# Nanobody mutations against a YdbC family protein

The target is a YdbC family protein from Eubacteriales.

Target sequence: MRIESEITECVAVLSMNEKTGWQKELNYVSWGGDPPKLDIRDWAPDHEKAGRGARLTKAEAKRLREALEEMDLED

Starting nanobody, numbered sequentially along its chain: QVQLVESGGGSVQAGGSLRLSCAASGTTSSIDLVGWFRQAPGKEREGVAALIIGNGNTYYADSVKGRFTVSLDNAKNTVYLQMNSLKPEDTALYYCAASDNEIGVVRKPSNYDYWGQGTQVTVSA

Predicted starting complex, target first:
Amino acid sequence: MRIESEITECVAVLSMNEKTGWQKELNYVSWGGDPPKLDIRDWAPDHEKAGRGARLTKAEAKRLREALEEMDLED
Amino acid sequence: QVQLVESGGGSVQAGGSLRLSCAASGTTSSIDLVGWFRQAPGKEREGVAALIIGNGNTYYADSVKGRFTVSLDNAKNTVYLQMNSLKPEDTALYYCAASDNEIGVVRKPSNYDYWGQGTQVTVSA
Repeated sequence: MRIESEITECVAVLSMNEKTGWQKELNYVSWGGDPPKLDIRDWAPDHEKAGRGARLTKAEAKRLREALEEMDLED
Repeated sequence: QVQLVESGGGSVQAGGSLRLSCAASGTTSSIDLVGWFRQAPGKEREGVAALIIGNGNTYYADSVKGRFTVSLDNAKNTVYLQMNSLKPEDTALYYCAASDNEIGVVRKPSNYDYWGQGTQVTVSA
């Protein structure tokens, strides 16, 4: 069984591998026609292939925000 | 090295439509991200819509979803914002913006390197 994906909204591009063109992105994605969920995932150029990632519920995204909020992410 | 010039603003009654244009010139082949922003008096500049050129992925603010559409005409190096079902709260100075780099949060103004001067949109009740 194949599960189709549709990116319904771009939120951010987090990084890009300049050699391969793969990008780590934060999007809303509909899987199998389900309502869109927030999704962190590697994508091939032109979104030809969905790579590894995680789908987040609204509750999970809220908790991720809380966890990141107090971190020192400055270089 | 990139210049952006907006046009198409004006006054319209609530429920009306306008199409904004953003003509790009200079080294436009390097542009990866285009966006539309707006700023009403006394408010911060906010992201309205964005388009990642390479893959066509888009962003729309919740307040404009279903009413506004961003598009690109590559042959004319022109970005459009079609604004339908306009409301008085859409009144603002609208800016076209672009970036050489699509990395970042697409709705944030800090992600954009090039800016136009803005075009005024006024929506009367």

All structures and binding outcomes here came from computation, not experiment.

## CDR3 and the target strand

The first variant was N101R+G104W+V105I, all in the binder's CDR3. Asn101 had no steady contact, Gly104 made a backbone hydrogen bond with target Val13, and Val105 lay against target Ala12. Predicted affinity increased, making this the running best. Trp104 kept the hydrogen bond and covered target Val11, Ala12 and Val13, while Arg101 stayed unengaged and Ile105 still met Ala12. Burying this nonpolar patch probably helped, although no mutation was tested alone.

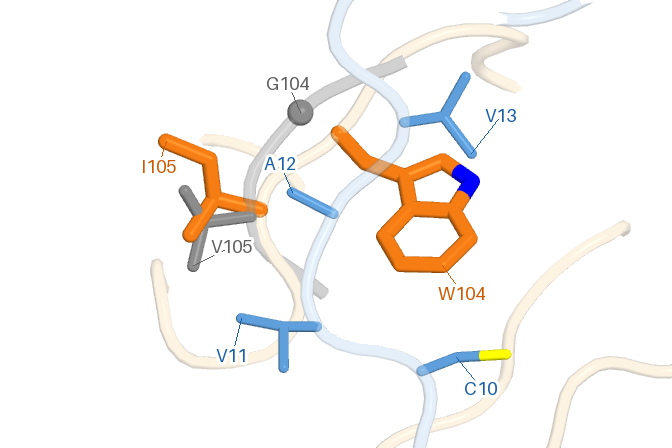
G104W and V105I beside target Cys10 to Val13, with old side chains gray, new ones orange and target residues blue. Throughout, dashed lines are the polar contacts of just the one model drawn; some don't hold up in repeat predictions, and the text doesn't count them.

Next came I52V+E102R. In CDR2, Ile52 touched target Cys10, while Glu102 rested on target Met16, near the like charge of Glu18. Predicted binding was far weaker, and no reliable complex emerged. The earlier contacts did not explain this, since removing a charge repulsion would normally help.

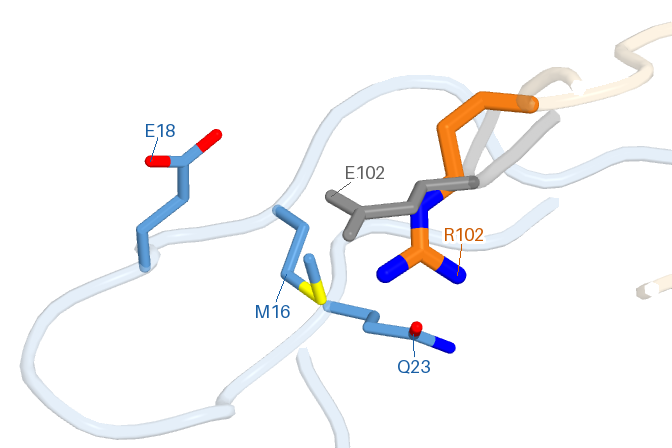
E102R with target Met16, Glu18 and Gln23.

I103Q+V106F replaced Ile103, which lay over target Val13 and Ser15, and Val106, which touched target Val11 and shared a backbone hydrogen bond with it. Predicted affinity decreased sharply, leaving the binder's placement uncertain. Glutamine may have been too polar, or phenylalanine too bulky.

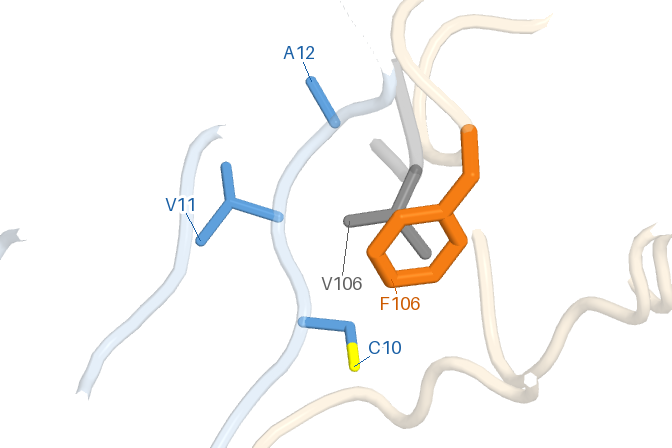
V106F with target Cys10, Val11 and Ala12.

## Both loops around target Glu9 to Met16

I52V+Y59M changed two CDR2 residues: Ile52, against target Cys10, and Tyr59, which only grazed target Glu9 and Cys10. Predicted binding was stronger, and this became the running best. Val52 kept its contact and Met59 settled against Glu9. Binder Trp104 and Val106 now reached Cys10, and binder Arg107 formed a salt bridge with Glu9. Slimmer side chains may have let both loops sit closer.

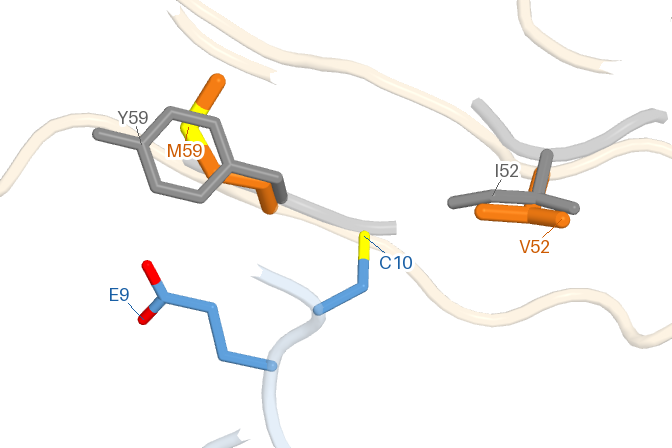
Y59M and I52V with target Glu9 and Cys10.

In M59Y+W104L+V106I, the outgoing Met59 touched target Glu9, Trp104 spanned target Cys10, Ala12 and Val13, and Val106 met target Cys10 and Val11. The result was a large decrease in predicted affinity, without a dependable structure. Leucine offers less surface than tryptophan, but either accompanying mutation could also have been responsible.

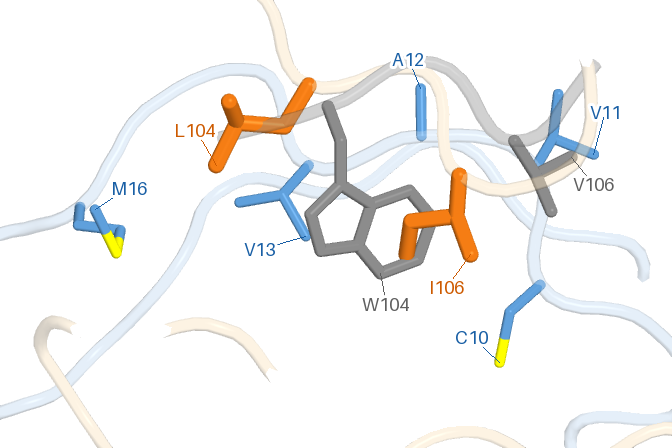
W104L and V106I with target Cys10 to Val13 and Met16.

E102K+I103A altered Glu102, on target Met16, and Ile103, on target Val13 and Ser15. Predicted affinity was essentially unchanged, and the running best stayed. Lys102 still met Met16, whereas Ala103 only brushed target Val13 to Ser15. Either both positions were tolerant or opposing effects cancelled.

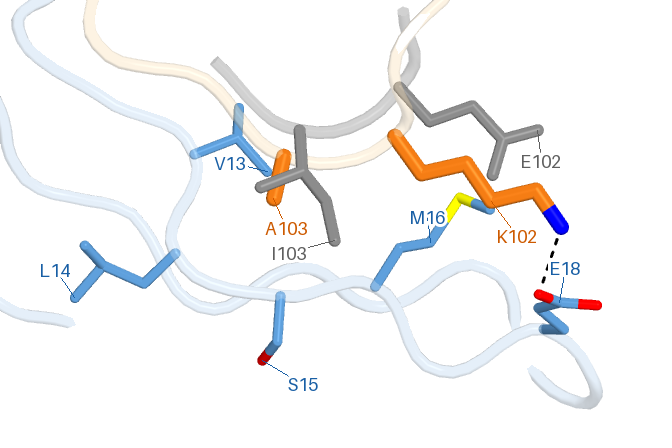
E102K and I103A with target Val13 to Met16 and Glu18.

N57G+W104V removed Asn57 from against target Ile7 and Cys10, and Trp104 from across target Cys10, Ala12 and Val13. Predicted binding was weaker. Gly57 scarcely reached Cys10, and Val104 retained only its contact and backbone bond with Val13. The lost coverage apparently outweighed new hydrogen bonds from binder Asn55 to target Glu25 and His47.

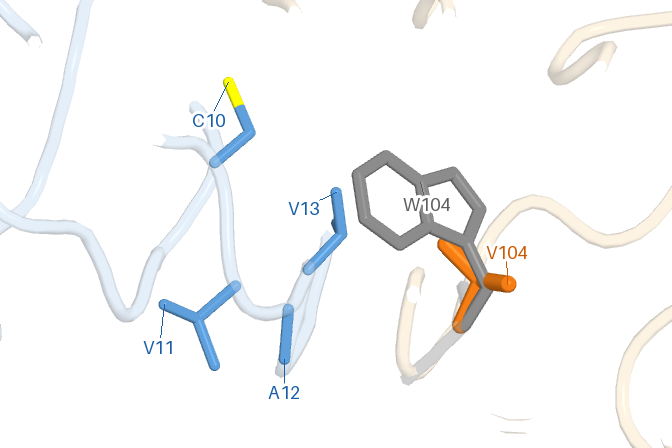
W104V with target Cys10 to Val13.

N57L+I105Y+R107N involved Asn57 beside target Ile7 and Cys10, Ile105 lightly touching target Val11 and Ala12, and Arg107 paired with target Glu9. Predicted affinity decreased greatly. Leu57 kept the old contacts and Tyr105 met Val11, but the binder shifted, and neither Asn107 nor binder Met59 held Glu9. Losing the salt bridge was a plausible cause, as asparagine is short and uncharged.

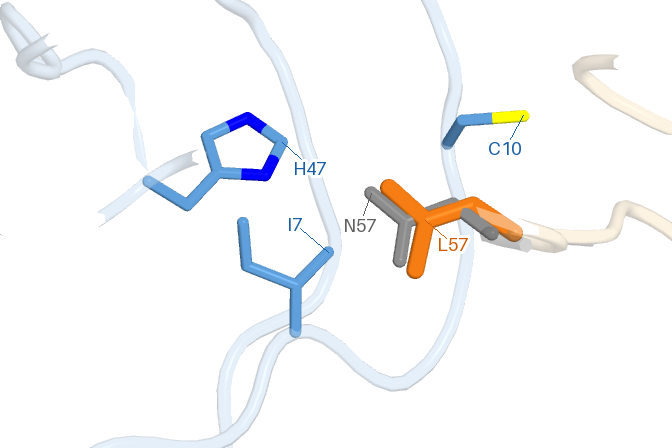
N57L with target Ile7, Cys10 and His47.

W104G+I105V restored two starting residues, replacing Trp104 over target Cys10, Ala12 and Val13 and Ile105 at the fringe of target Val11 and Ala12. Predicted binding became much weaker, with no trustworthy placement. Glycine can make the backbone bond but has no side chain to bury, again suggesting that the tryptophan mattered.

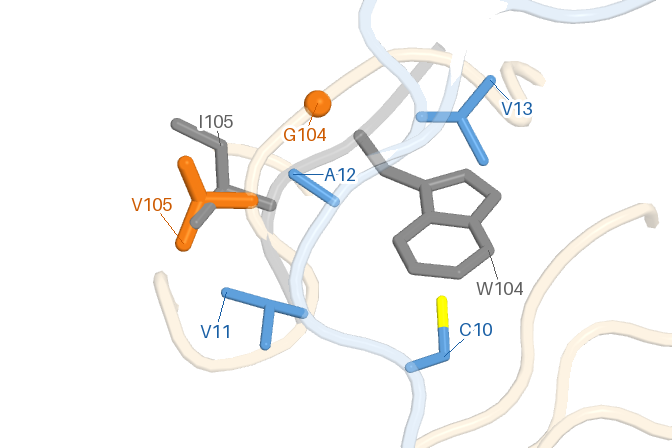
W104G and I105V with target Cys10 to Val13.

## Backbone pairing and neighbouring side chains

N57F+V106T exchanged Asn57, next to target Ile7 and Cys10, and Val106, next to target Cys10 and Val11. A steep decrease in predicted affinity followed, and the complex could not be modelled reliably. Phenylalanine may have crowded CDR2, while threonine, though shaped like valine, would put a hydroxyl among nonpolar neighbours.

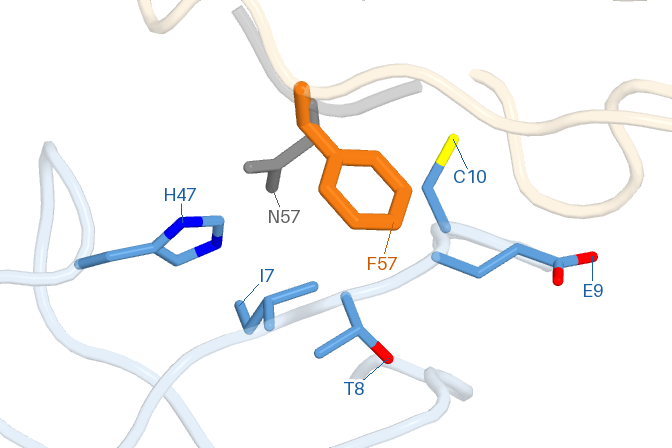
N57F, overlaid on the running best's pose, with target Ile7 to Cys10 and His47.

In T58M+E102W+I105V, Thr58 had made a backbone hydrogen bond with target Cys10, Glu102 had touched target Met16, and Ile105 had skimmed target Val11 and Ala12. Predicted binding was far weaker, and the binder's position was unresolved. Threonine favours an extended backbone, so replacing it may have disturbed the pairing, but the three effects could not be separated.

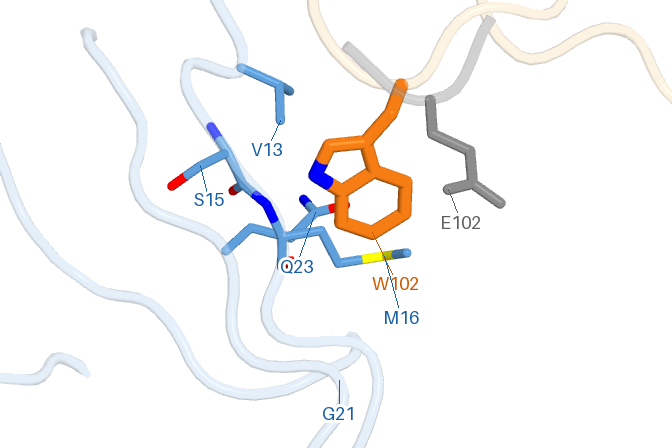
E102W, overlaid on the running best's pose, with target Val13, Ser15, Met16, Gly21 and Gln23.

M59W+I105F placed aromatic rings where Met59 met target Glu9 and Ile105 grazed target Val11 and Ala12. Predicted affinity decreased substantially. Trp59 touched Glu9 and Cys10, and Phe105 touched Ala12 and Leu14 of the target. However, binder Arg107 lost its salt bridge and binder Val106 lost Cys10, suggesting that the rings displaced more useful interactions.

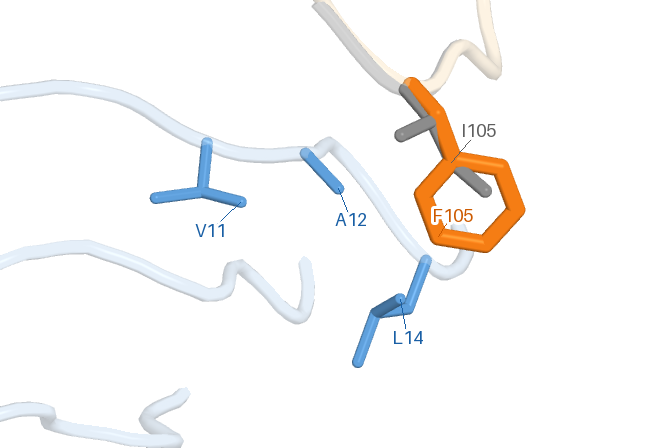
I105F with target Val11, Ala12 and Leu14.

## The target's His47 loop and the Met16 end of the strand

N55P+W104M replaced Asn55, in faint contact with target His47, and Trp104, over target Cys10, Ala12 and Val13. Predicted binding was much weaker, and no clear binding mode appeared. Proline may have distorted CDR2, or flexible methionine may have been a poor substitute for a broad ring.

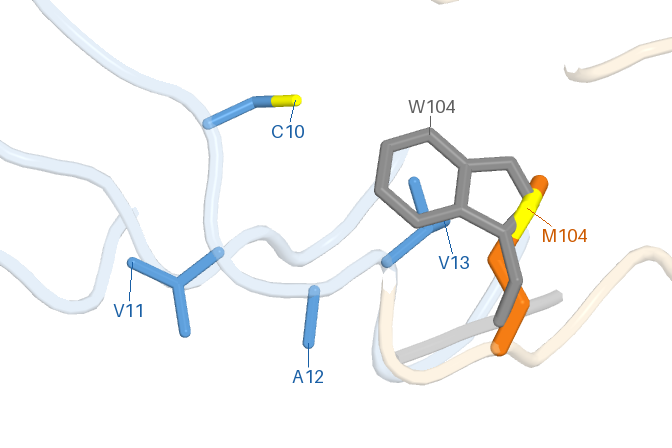
W104M with target Cys10 to Val13.

V52Y+I103F enlarged Val52, on target Cys10, and Ile103, on target Val13 and Ser15. Predicted affinity decreased markedly. Phe103 stretched along target Val13 to Met16, and Tyr52 touched Val13 and hydrogen-bonded to target Gln23. Yet neither Tyr52 nor binder Trp104 now contacted Cys10, so the added bulk may have loosened the centre of the interface.

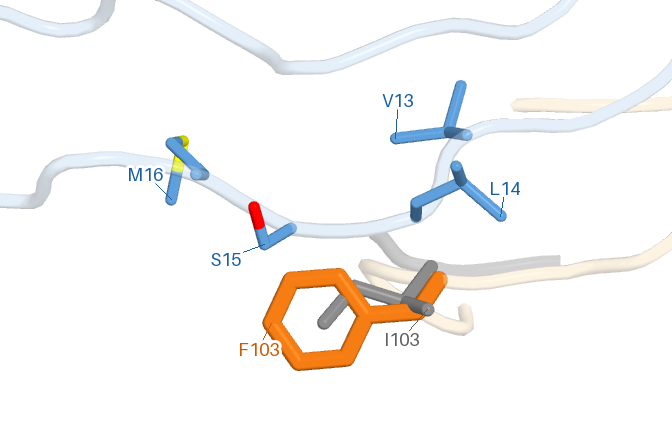
I103F with target Val13 to Met16.

N55R+V106L changed Asn55, at the edge of target His47, and Val106, against target Cys10 and Val11. The variant had far weaker predicted binding. Arg55 hydrogen-bonded to His47, and Leu106 kept Cys10 and the backbone bond to Val11. However, binder Thr58 lost its backbone bond to Cys10, and binder Trp104 lost that residue too. The peripheral gain probably could not repay these central losses.

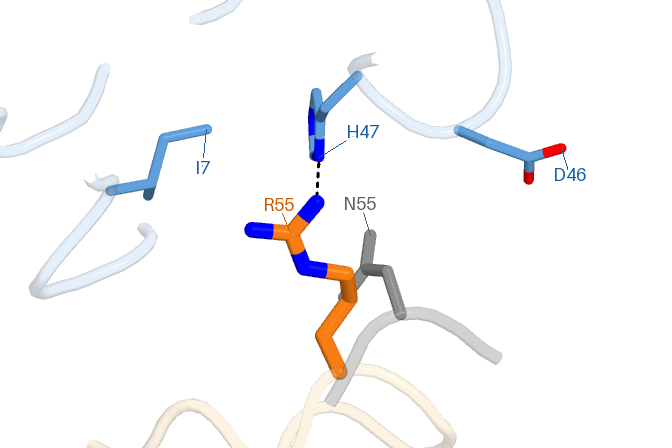
N55R with target Ile7, Asp46 and His47.

N57S+E102R replaced Asn57, against target Ile7 and Cys10, and Glu102, against target Met16. Predicted affinity increased, and the variant became the running best. Ser57 retained Cys10, Arg102 lay on Met16, and binder Asn55 settled against target His47. Serine may have fitted more easily, and arginine may have suited nearby target Glu18, although no salt bridge appeared. Both mutations of the much poorer I52V+E102R variant were now present, so their effects seemed to depend on their surroundings.

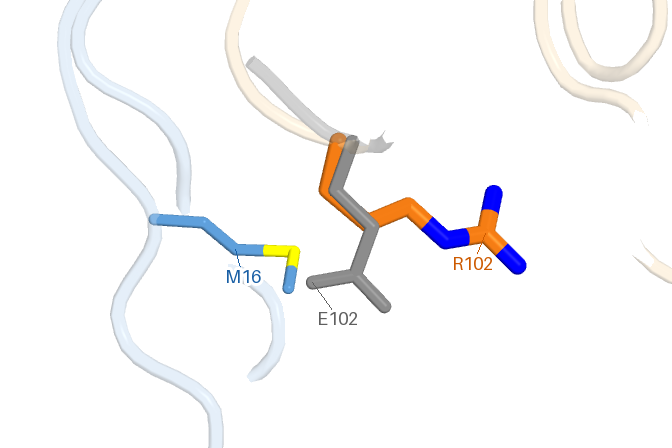
E102R with target Met16.

G54L+R102N changed Gly54, which just reached target Asp46, and Arg102, on target Met16. Predicted binding was weaker. Leu54 still only brushed Asp46 and Asn102 still met Met16, but binder Ile103 lost target Val13 while binder Ile105 gained Ala12. Losing glycine's flexibility or arginine's reach could have contributed.

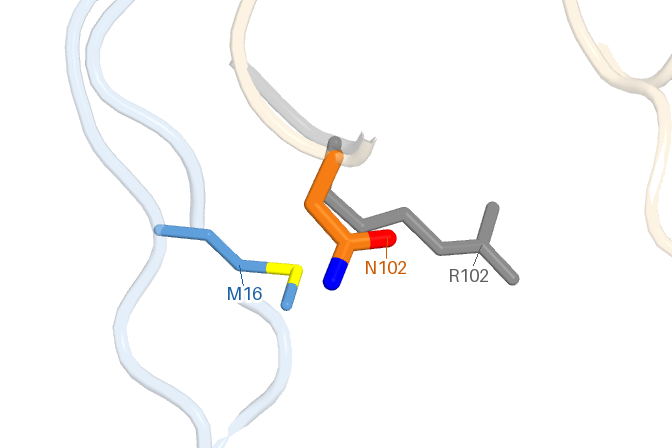
R102N with target Met16.

## The whole interface

The best design overall carried I52V+N57S+Y59M+N101R+E102R+G104W+V105I. Its predicted binding was far stronger than that of the starting nanobody, and its interface was modelled with confidence.

Final sequence: QVQLVESGGGSVQAGGSLRLSCAASGTTSSIDLVGWFRQAPGKEREGVAALVIGNGSTMYADSVKGRFTVSLDNAKNTVYLQMNSLKPEDTALYYCAASDRRIWIVRKPSNYDYWGQGTQVTVSA

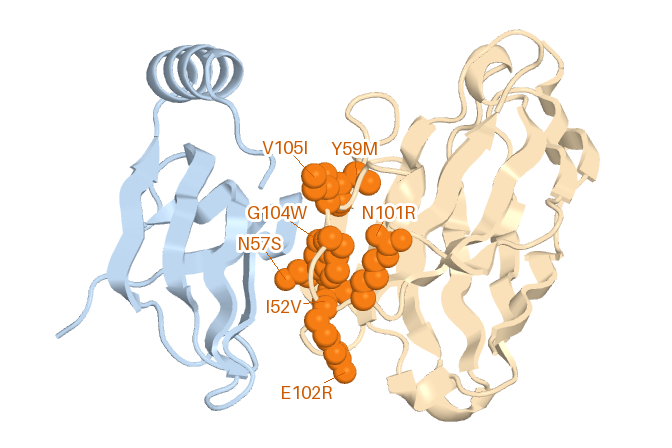
The final complex, with the target pale blue, the binder pale orange and side chains that differ from the start as orange spheres.

The predictions favoured a binder that paired with the target strand through backbone hydrogen bonds, from Thr58 to target Cys10, Val106 to target Val11 and Trp104 to target Val13. They also favoured a broad aromatic side chain at binder position 104 and compact valines at 52 and 106, enclosing target Cys10. Every variant replacing Trp104 or Val106 had weaker predicted binding, though each carried other mutations too.

At target Glu9, the preferred arrangement combined salt bridges from binder Lys65 and Arg107 with a flexible Met59. Small Ser57 suited the space beside target Cys10. Farther along, binder Ile103 covered target Val13 to Ser15 and Arg102 met target Met16, although these two positions seemed more tolerant.

The predictions argued against adding bulky rings at binder positions 52, 57, 59, 103, 105 and 106, with the caveat that none was introduced alone. Above all, they disfavoured gaining peripheral contacts at the expense of the backbone pairing, the packing around target Cys10 or the charge pairing with target Glu9.